The binder covers a patch of a DUF371 domain-containing protein made mostly of loops, with a little adjoining strand. This surface is largely polar, mixing charged side chains with hydroxyl groups and an exposed aromatic ring. All structures and binding outcomes described here come from computer models, and none has been tested by experiment.

The target's sequence is: MIILDEIEFEGCEKIKATHRTTIEVTKENYITERGDCIIGINSNKSVVDLNKTTKEFLKSGNEIIIEIRVENISDKIIAIGSPNLLLTNQKSIVIRKSDFIDDRTMAIKSNKAAIDVDRKIVEILKNKARGKLILWKR

The starting design, a 92-residue minibinder, is: MELYEILERFGVDPESFVEADDEIMEVAERRGISDSYQDELSYLIMRLYRLYEAGRISALTLVSVLVAVLYYISRREPESAIRALKRVLASN

The two are predicted to dock like this:
């Protein structure tokens, strides 16, 4: 397995991670009222900032493995890209269970949404730990 | 009378919108509307609210469209709900 990209973010006490269809990390330093998909704030990257190689891999429609790593534990998400991905949003990265695409969408047909993320990871993030999304290809 | 108390009697504050949006999405889930339609509805509803916040549409227009969306969703007609949203978005 080869690392395509890494995204760094911070936890926050207001993280809920209860959304049934999506996961989001954002460059913003706050969580809005509609933020139950957010697992990380103050991200160093949005979809626009992904490496060129990563964007090409995603737009070819390949399977991507997305690892959420916090301290000594991780959770693994399996999703796919799409030729229809825009990858233009300047603030966020969204992973979706559905096949809907907007300008924040990095990956679709995910096997997990925010509600499915390991609750131990969510609790550590609620205590303001730092985390990473690590993007892998097989 | 919900749809959060008809967007708090047309004063439409952010919390009334969030509760109305949650109501629409809860009904969509109960009616078996697909995750893809739910994501599209969520996206379009937020865009509609942004038009209202920007003063591009009135509170009455926002309320009227969301009432129609809830009606169509309750009848398992997500395409009609999407069309209603897109019509207002395209005009503004």
């Amino acid at each position: 397995m080869i690392i395509l990209d890494e995204i760094e973010f911070e936890g926050c006490e207001k993280i809920k991670a209860t959304h049934r269809t999506t996961i989001e990390v954002t460059k913003e330093n706050y969580i809005t009222e509609r933020g139950d998909c957010i697992i990380g704030i103050n991200s160093n990257k949005s979809v626009v900032d992904l490496n060129k190689t990563t964007k090409e891999f995603l737009k070819s429609g390949n399977e991507i493995i997305i690892e959420i790593r916090v301290e000594n534990i991780s959770d693994k998400i399996i999703a796919i890209g799409s030729p229809n991905l825009l990858l233009t949003n300047q603030k966020s990265i969204v992973i979706r269970k559905s096949d809907f695409i907007d300008d924040r969408t990095m990956a679709i047909k995910s096997n997990k949404a925010a509600i499915d993320v390991d609750r131990k990871i969510v609790e550590i993030l609620k205590n303001k730990a730092r985390g990473k999304l690590i993007l892998w290809k097989r | 009378m919900e749809l959060y108390e008809i967007l708090e009697r047309f004063g439409v504050d952010p919390e009334s919108f969030v509760e109305a949006d949650d109501e629409i999405m809860e009904v969509a889930e109960r009616r078996g509307i697909s995750d893809s339609y739910q994501d599209e509805l969520s996206y379009l509803i937020m865009r509609l609210y942004r038009l209202y916040e920007a003063g591009r549409i009135s509170a009455l227009t926002l309320v009227s469209v969301l009432v129609a969306v809830l009606y169509y969703i309750s009848r398992r007609e997500p395409e009609s709900a999407i069309r209603a949203l897109k019509r207002v978005l395209a005009s503004n």

The binder meets the target with its first two helices. Helix 1 lies against the target's Arg20, Glu33 and Arg34, while helix 2 reaches Thr21, Arg34 and much of the stretch from Arg96 to Asp102. Each round edits the binder and is compared with the parent, the best design up to that point.

What does Tyr37→Asp do in helix 2? It is predicted to be roughly neutral, and the parent stays. Neither the ring nor the carboxylate holds a steady contact with the target, which probably explains why such different side chains fare alike.

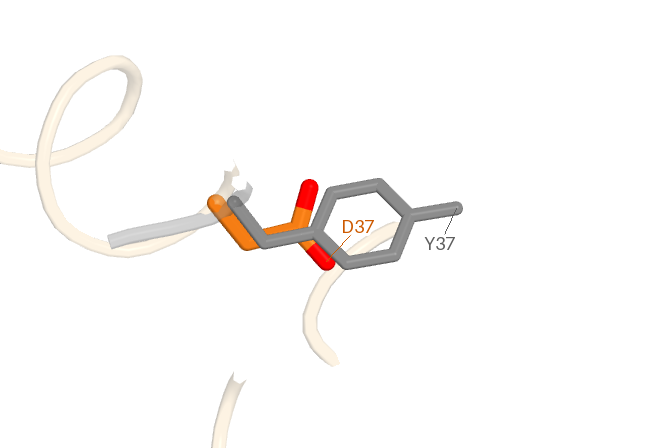
Tyr37→Asp, with the old side chain gray and the new one orange; target residues, blue in these close-ups, are too distant to appear here. Throughout, dashed lines are the polar contacts of just the one model drawn; only those that persist from model to model count as bonds in the text.

How does Ser36→Arg + Gln38→Val + Glu40→Tyr fare, all in helix 2? Predicted affinity falls sharply. In the parent, Ser36 hydrogen-bonds to the target's Asp99, Gln38 grazes its Arg20, and Glu40 rests against its Phe100. The variant cannot be placed reliably on the target. Bulkier residues at 36 and 40 may crowd that loop, but no single edit can be blamed.

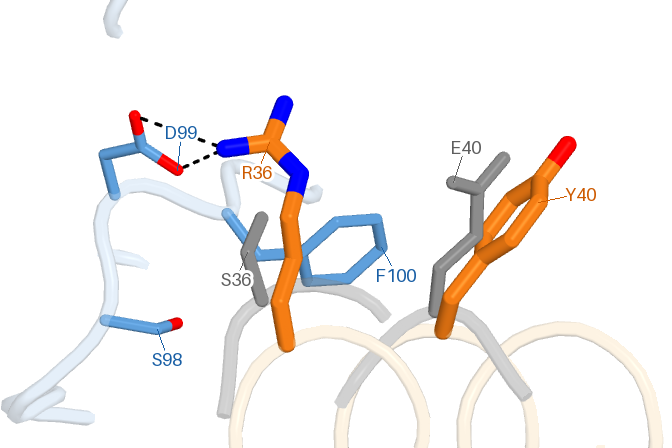
Ser36→Arg and Glu40→Tyr beside the target's Ser98, Asp99 and Phe100.

What follows from Pro14→Phe in helix 1? This edit is predicted to improve binding, and the variant becomes the parent. Proline made no lasting contact, whereas phenylalanine lies against the target's Thr32. The larger ring plausibly covers surface that proline could not reach.

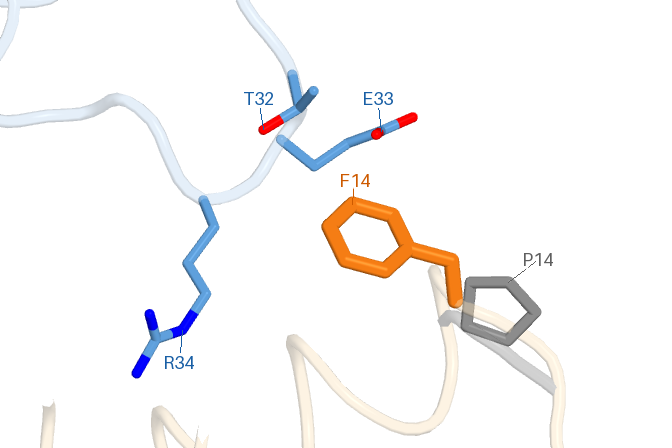
Pro14→Phe with the target's Thr32, Glu33 and Arg34.

And Asp21→Gln, farther along helix 1? It comes out far behind in the prediction. The binder's Asp21 forms a salt bridge with the target's Arg34, and with glutamine no dependable binding mode emerges. An amide can hydrogen-bond but has no negative charge to offer the arginine, which is the likely problem.

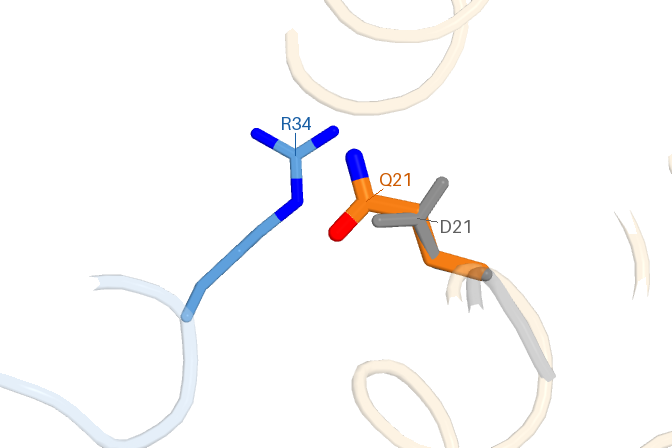
Asp21→Gln, overlaid on the parent's pose, near the target's Arg34.

What is the effect of Phe14→Asp + Glu29→Arg + Asp39→Glu? The set is expected to reduce affinity greatly, and its placement is uncertain. It removes the ring from the target's Thr32 and puts a positive charge where Glu29 brushed the target's Arg20. It also lengthens Asp39 in helix 2, which hydrogen-bonds to the target's Thr21 and Ser98, forms a salt bridge with Arg96 and leans on Phe100. Any of these could contribute.

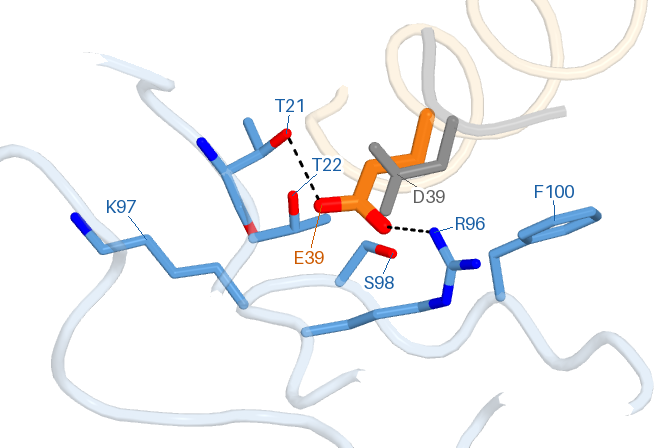
Asp39→Glu among the target's Thr21, Arg96, Ser98 and Phe100.

How about Asp21→Asn + Asp35→Ser + Asp39→Glu? These edits are predicted to be strongly deleterious. No convincing complex forms, so only the parent's contacts offer clues. Asparagine removes the charge facing the target's Arg34, serine shortens a helix 2 residue that nestles against the target's Thr21 and Ser98, and glutamate may overshoot the partners of Asp39.

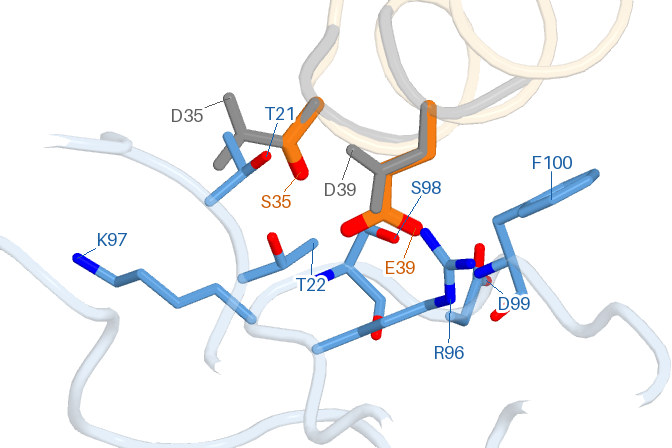
Asp39→Glu and Asp35→Ser, overlaid on the parent's pose, near the target's Thr21, Arg96, Ser98 and Phe100.

Where does Glu29→Tyr + Ser42→Glu + Leu60→Arg leave the design? Predicted affinity rises, and all three edits carry forward. Tyr29 lies against the target's Arg20, which glutamate only skimmed, and the binder's Glu26 gains a salt bridge to that arginine. In helix 2, Glu42 keeps serine's backbone hydrogen bond with the target's Arg34 but trades the side-chain bond to it for one with His19. Position 60, in helix 3, has no steady contact either way. Aromatic rings pair well with arginine, though this round cannot apportion the credit.

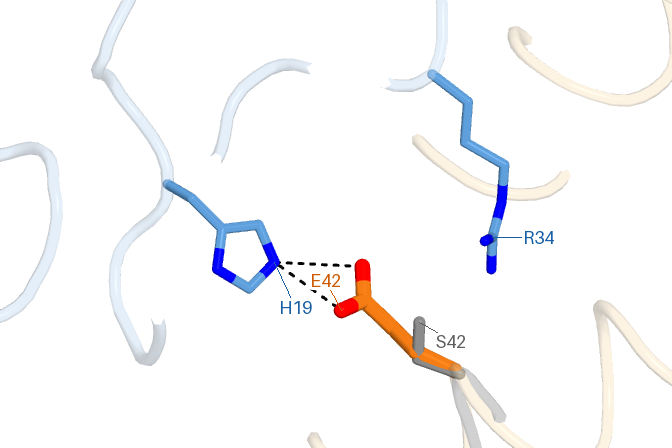
Ser42→Glu with the target's His19 and Arg34.

What happens with Val18→Phe + Tyr29→Trp + Glu40→Phe? The variant lands far behind the parent in the prediction, without a trustworthy docked position. Val18 in helix 1 had fitted against the target's Glu33 and Arg34, Tyr29 against its Arg20, and Glu40 against its Phe100. Each replacement is larger, so crowding is a reasonable guess.

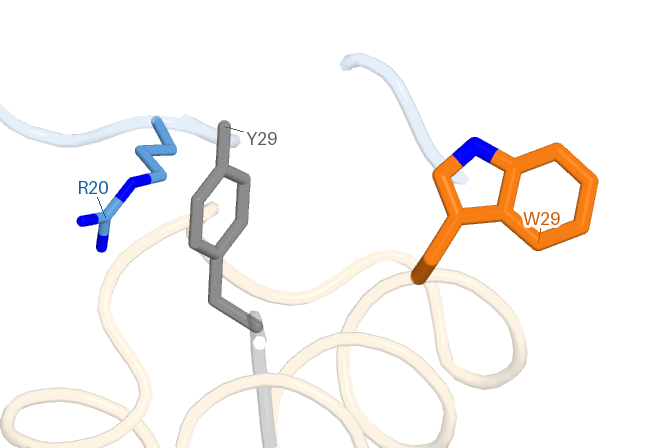
Tyr29→Trp, overlaid on the parent's pose, beside the target's Arg20.

What does Ala54→Ser bring to helix 2? Predicted affinity is essentially unchanged, and the edit is not kept. Neither residue engages the target steadily, so the added hydroxyl has no evident partner there. The binder's Glu15 settles against the target's Glu33, with no apparent benefit.

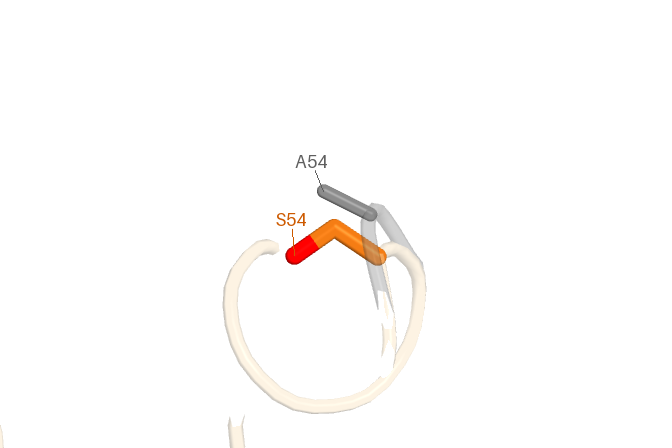
Ala54→Ser, with no target residue near enough to draw.

How does Phe14→Leu + Tyr29→Ala + Met46→Gln compare? It is predicted to impair binding. Leucine loses the contact with the target's Thr32, alanine scarcely reaches its Arg20, and glutamine only grazes its Arg34, against which Met46 in helix 2 had rested. Also lost are the binder's Glu26 salt bridge, its Glu42 backbone hydrogen bond and the contact of its Val18 with the target's Glu33. Thinner packing seems to loosen neighboring interactions too.

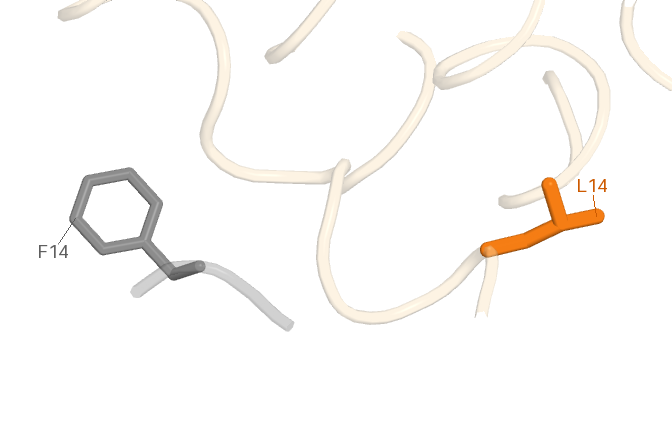
Phe14→Leu, with the parent overlaid on the variant's pose and no target residue in range.

What about Asp39→Ala by itself? Predicted affinity drops steeply, and the model finds no reliable arrangement for the pair. A methyl group cannot replace the hydrogen bonds to the target's Thr21 and Ser98 or the salt bridge to its Arg96. This single edit points to Asp39 as an anchor.

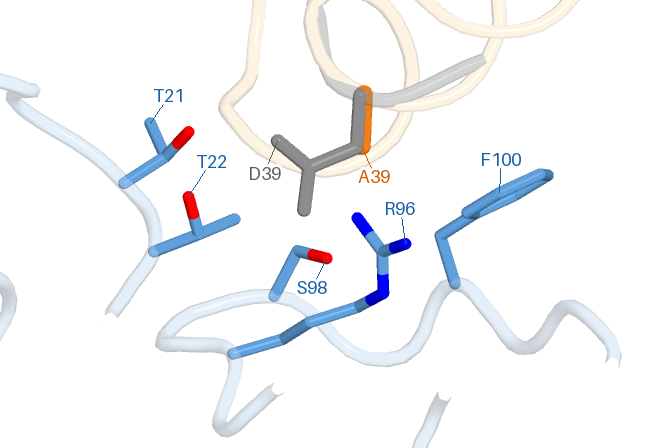
Asp39→Ala, overlaid on the parent's pose, with the target's Thr21, Arg96, Ser98 and Phe100.

What comes of Phe14→His + Glu42→Tyr + Met46→Gln? The combination is expected to reduce affinity severely, and how it would dock is unclear. More polar residues replace the side chains lying on the target's Thr32 and Arg34, while a bulky ring replaces the carboxylate bonded to its His19. Their separate costs are unknown.

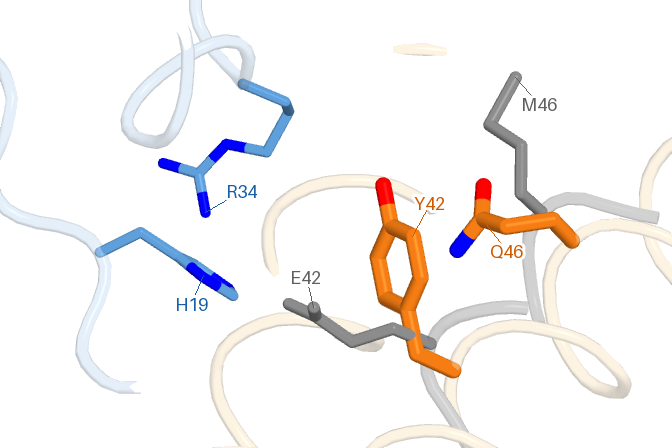
Glu42→Tyr and Met46→Gln near the target's His19 and Arg34.

How does the design respond to Val18→Tyr + Tyr29→Glu + Met46→Trp? It falls well behind in the prediction, a large setback. Trp46 does lie against the target's Glu33 and Arg34, but Tyr18 only skims the target from Thr32 to Asp36, and Glu29 hardly meets its Arg20. The binder's Glu26 salt bridge and Glu42 backbone hydrogen bond disappear. The new rings may keep the helices from seating closely.

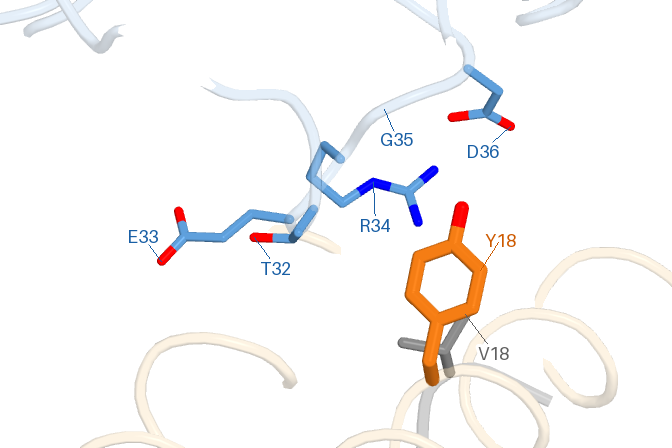
Val18→Tyr along the target's Thr32, Glu33, Arg34, Gly35 and Asp36.

What is the result of Glu26→Asp + Glu40→Ile + Glu42→Arg? It is predicted to be highly deleterious, leaving no credible bound structure. Aspartate may be too short for the salt bridge to the target's Arg20, and isoleucine puts a branched side chain against its Phe100. Arginine reverses the charge beside the target's His19 and Arg34, which could be repulsive.

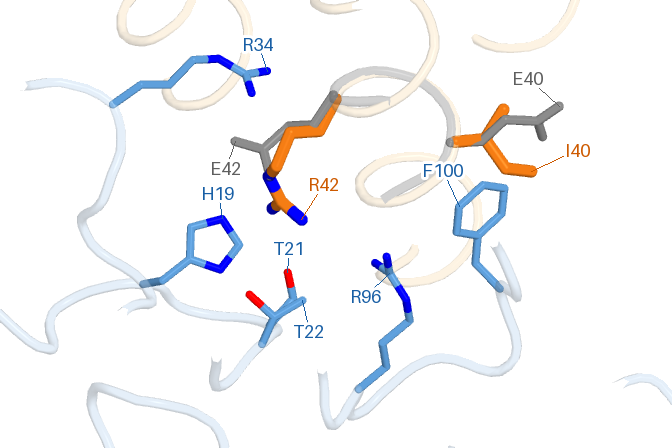
Glu42→Arg and Glu40→Ile, overlaid on the parent's pose, near the target's His19, Arg34 and Phe100.

What does Asp35→Thr do alone? It is predicted to impair binding greatly. Aspartate sat against the target's Thr21 and Ser98, but the binder now shifts, leaving threonine in glancing contact with the target's Arg34 and costing Glu42 its backbone hydrogen bond. The charge or unbranched shape of aspartate may help position helix 2.

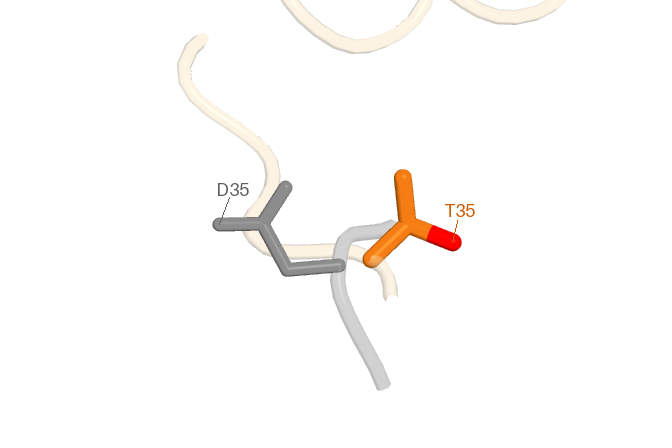
Asp35→Thr, with the parent overlaid on the variant's pose and no target residue close enough to show.

How does Asp21→Glu + Gln38→Glu + Met46→Ile turn out? It is expected to enhance affinity and becomes the new parent. Glu21 preserves the salt bridge with the target's Arg34, Ile46 lies against that arginine as methionine did, and the binder's Phe14 now reaches it too. Position 38 just brushes the target's Thr21 before and after. A snugger fit around the arginine may explain the gain, though no edit is isolated.

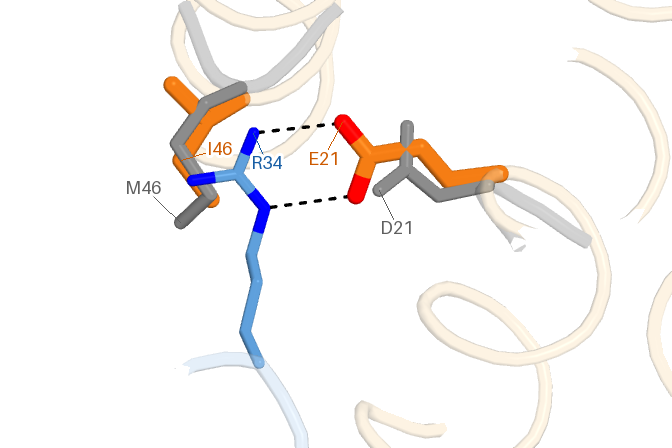
Asp21→Glu and Met46→Ile around the target's Arg34.

What of Glu21→Tyr + Asp39→Glu + Glu42→Leu? Predicted affinity plunges, and no well-defined complex remains. The edits remove the carboxylates that paired with the target's Arg34 and His19 and lengthen the one facing its Arg96. Glu39 has again appeared only alongside other edits, so its own effect is unresolved.

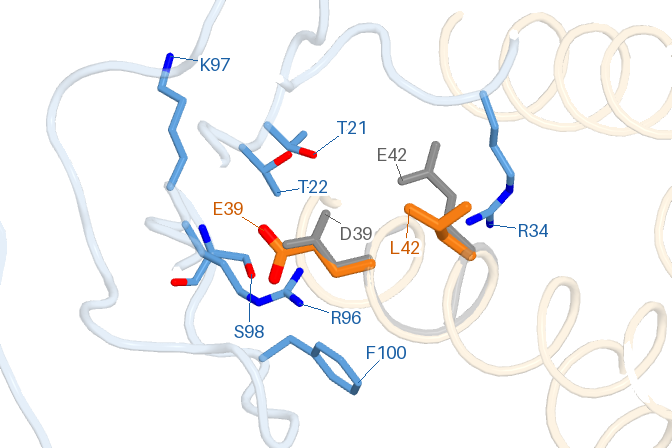
Asp39→Glu and Glu42→Leu, overlaid on the parent's pose, near the target's Thr21, Arg34, Arg96 and Phe100.

Where does Phe14→Asp + Asp35→Glu + Ile46→Asp stand? It comes out behind in the prediction. Glu35 retains the contacts with the target's Thr21 and Ser98. However, Asp14 leaves the target's Thr32 and Arg34, and Asp46 hardly reaches that arginine. The binder's Val18 slips off the target's Glu33, and Glu42 loses its backbone hydrogen bond. Extra negative charge apparently cannot substitute for nonpolar packing here.

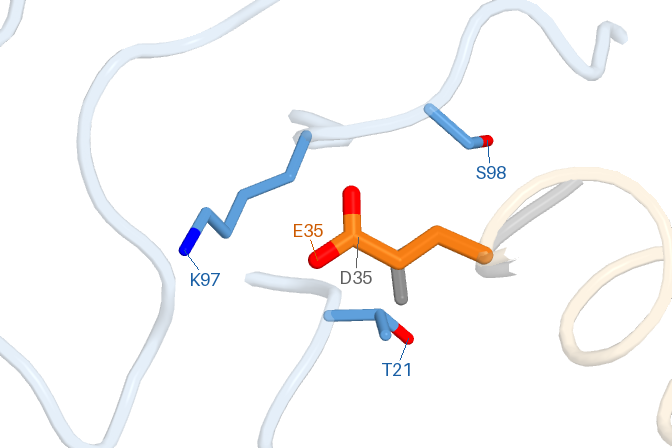
Asp35→Glu beside the target's Thr21, Lys97 and Ser98.

And Tyr29→Gln in helix 1? This edit is expected to reduce affinity sharply. Glutamine still lies against the target's Arg20 and even adds a hydrogen bond to it, but the binder's Glu26 loses its salt bridge there. Tyrosine may hold the arginine in place for Glu26, since alanine and glutamate at 29 also coincided with that loss.

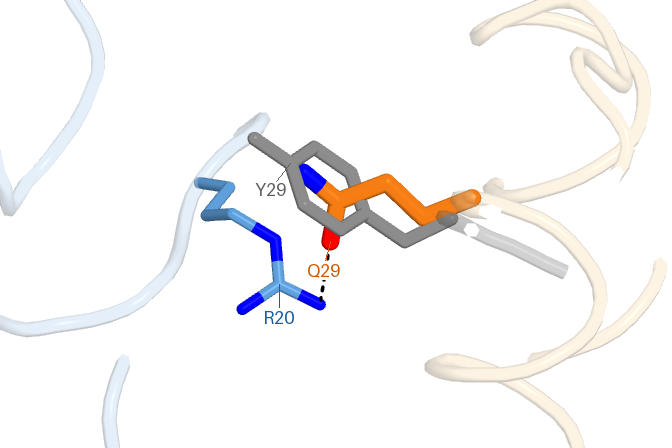
Tyr29→Gln with the target's Arg20.

The best design overall carries Pro14→Phe + Asp21→Glu + Glu29→Tyr + Gln38→Glu + Ser42→Glu + Met46→Ile + Leu60→Arg. It comes out far ahead of the start in the prediction, with a confidently modelled interface.

Its sequence is: MELYEILERFGVDFESFVEAEDEIMEVAYRRGISDSYEDELEYLIIRLYRLYEAGRISARTLVSVLVAVLYYISRREPESAIRALKRVLASN

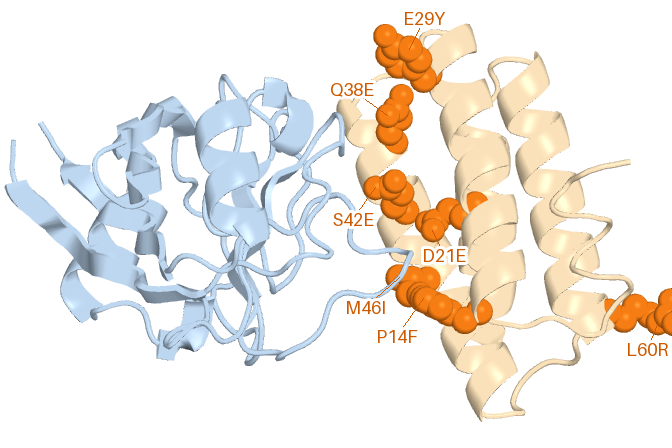
The whole final complex, with the target pale blue, the binder pale orange and side chains that differ from the start as orange spheres.

Against this target, the predictions favor well-placed acids supported by close packing. In helix 2, they favor Asp39 reaching the target's Thr21, Arg96 and Ser98, an acid at 35 alongside, and Glu42 bonding to the target's His19. The binder's Ser36, Glu40 and Tyr43 line the target's loop from Asp99 to Asp102, although none was edited alone. For the target's Arg34, they favor an acid at binder position 21, surrounded by Phe14, a compact Val18 and a nonpolar residue such as Ile46. For its Arg20, they favor Tyr29 together with Glu26.

The models argue against removing the charge at 21 or 39, putting threonine at 35, or trading Tyr29 for glutamine. With less certainty, because the edits came in groups, they also disfavor lengthening Asp39, large rings at 18 or 40, and polar replacements at 14 and 46.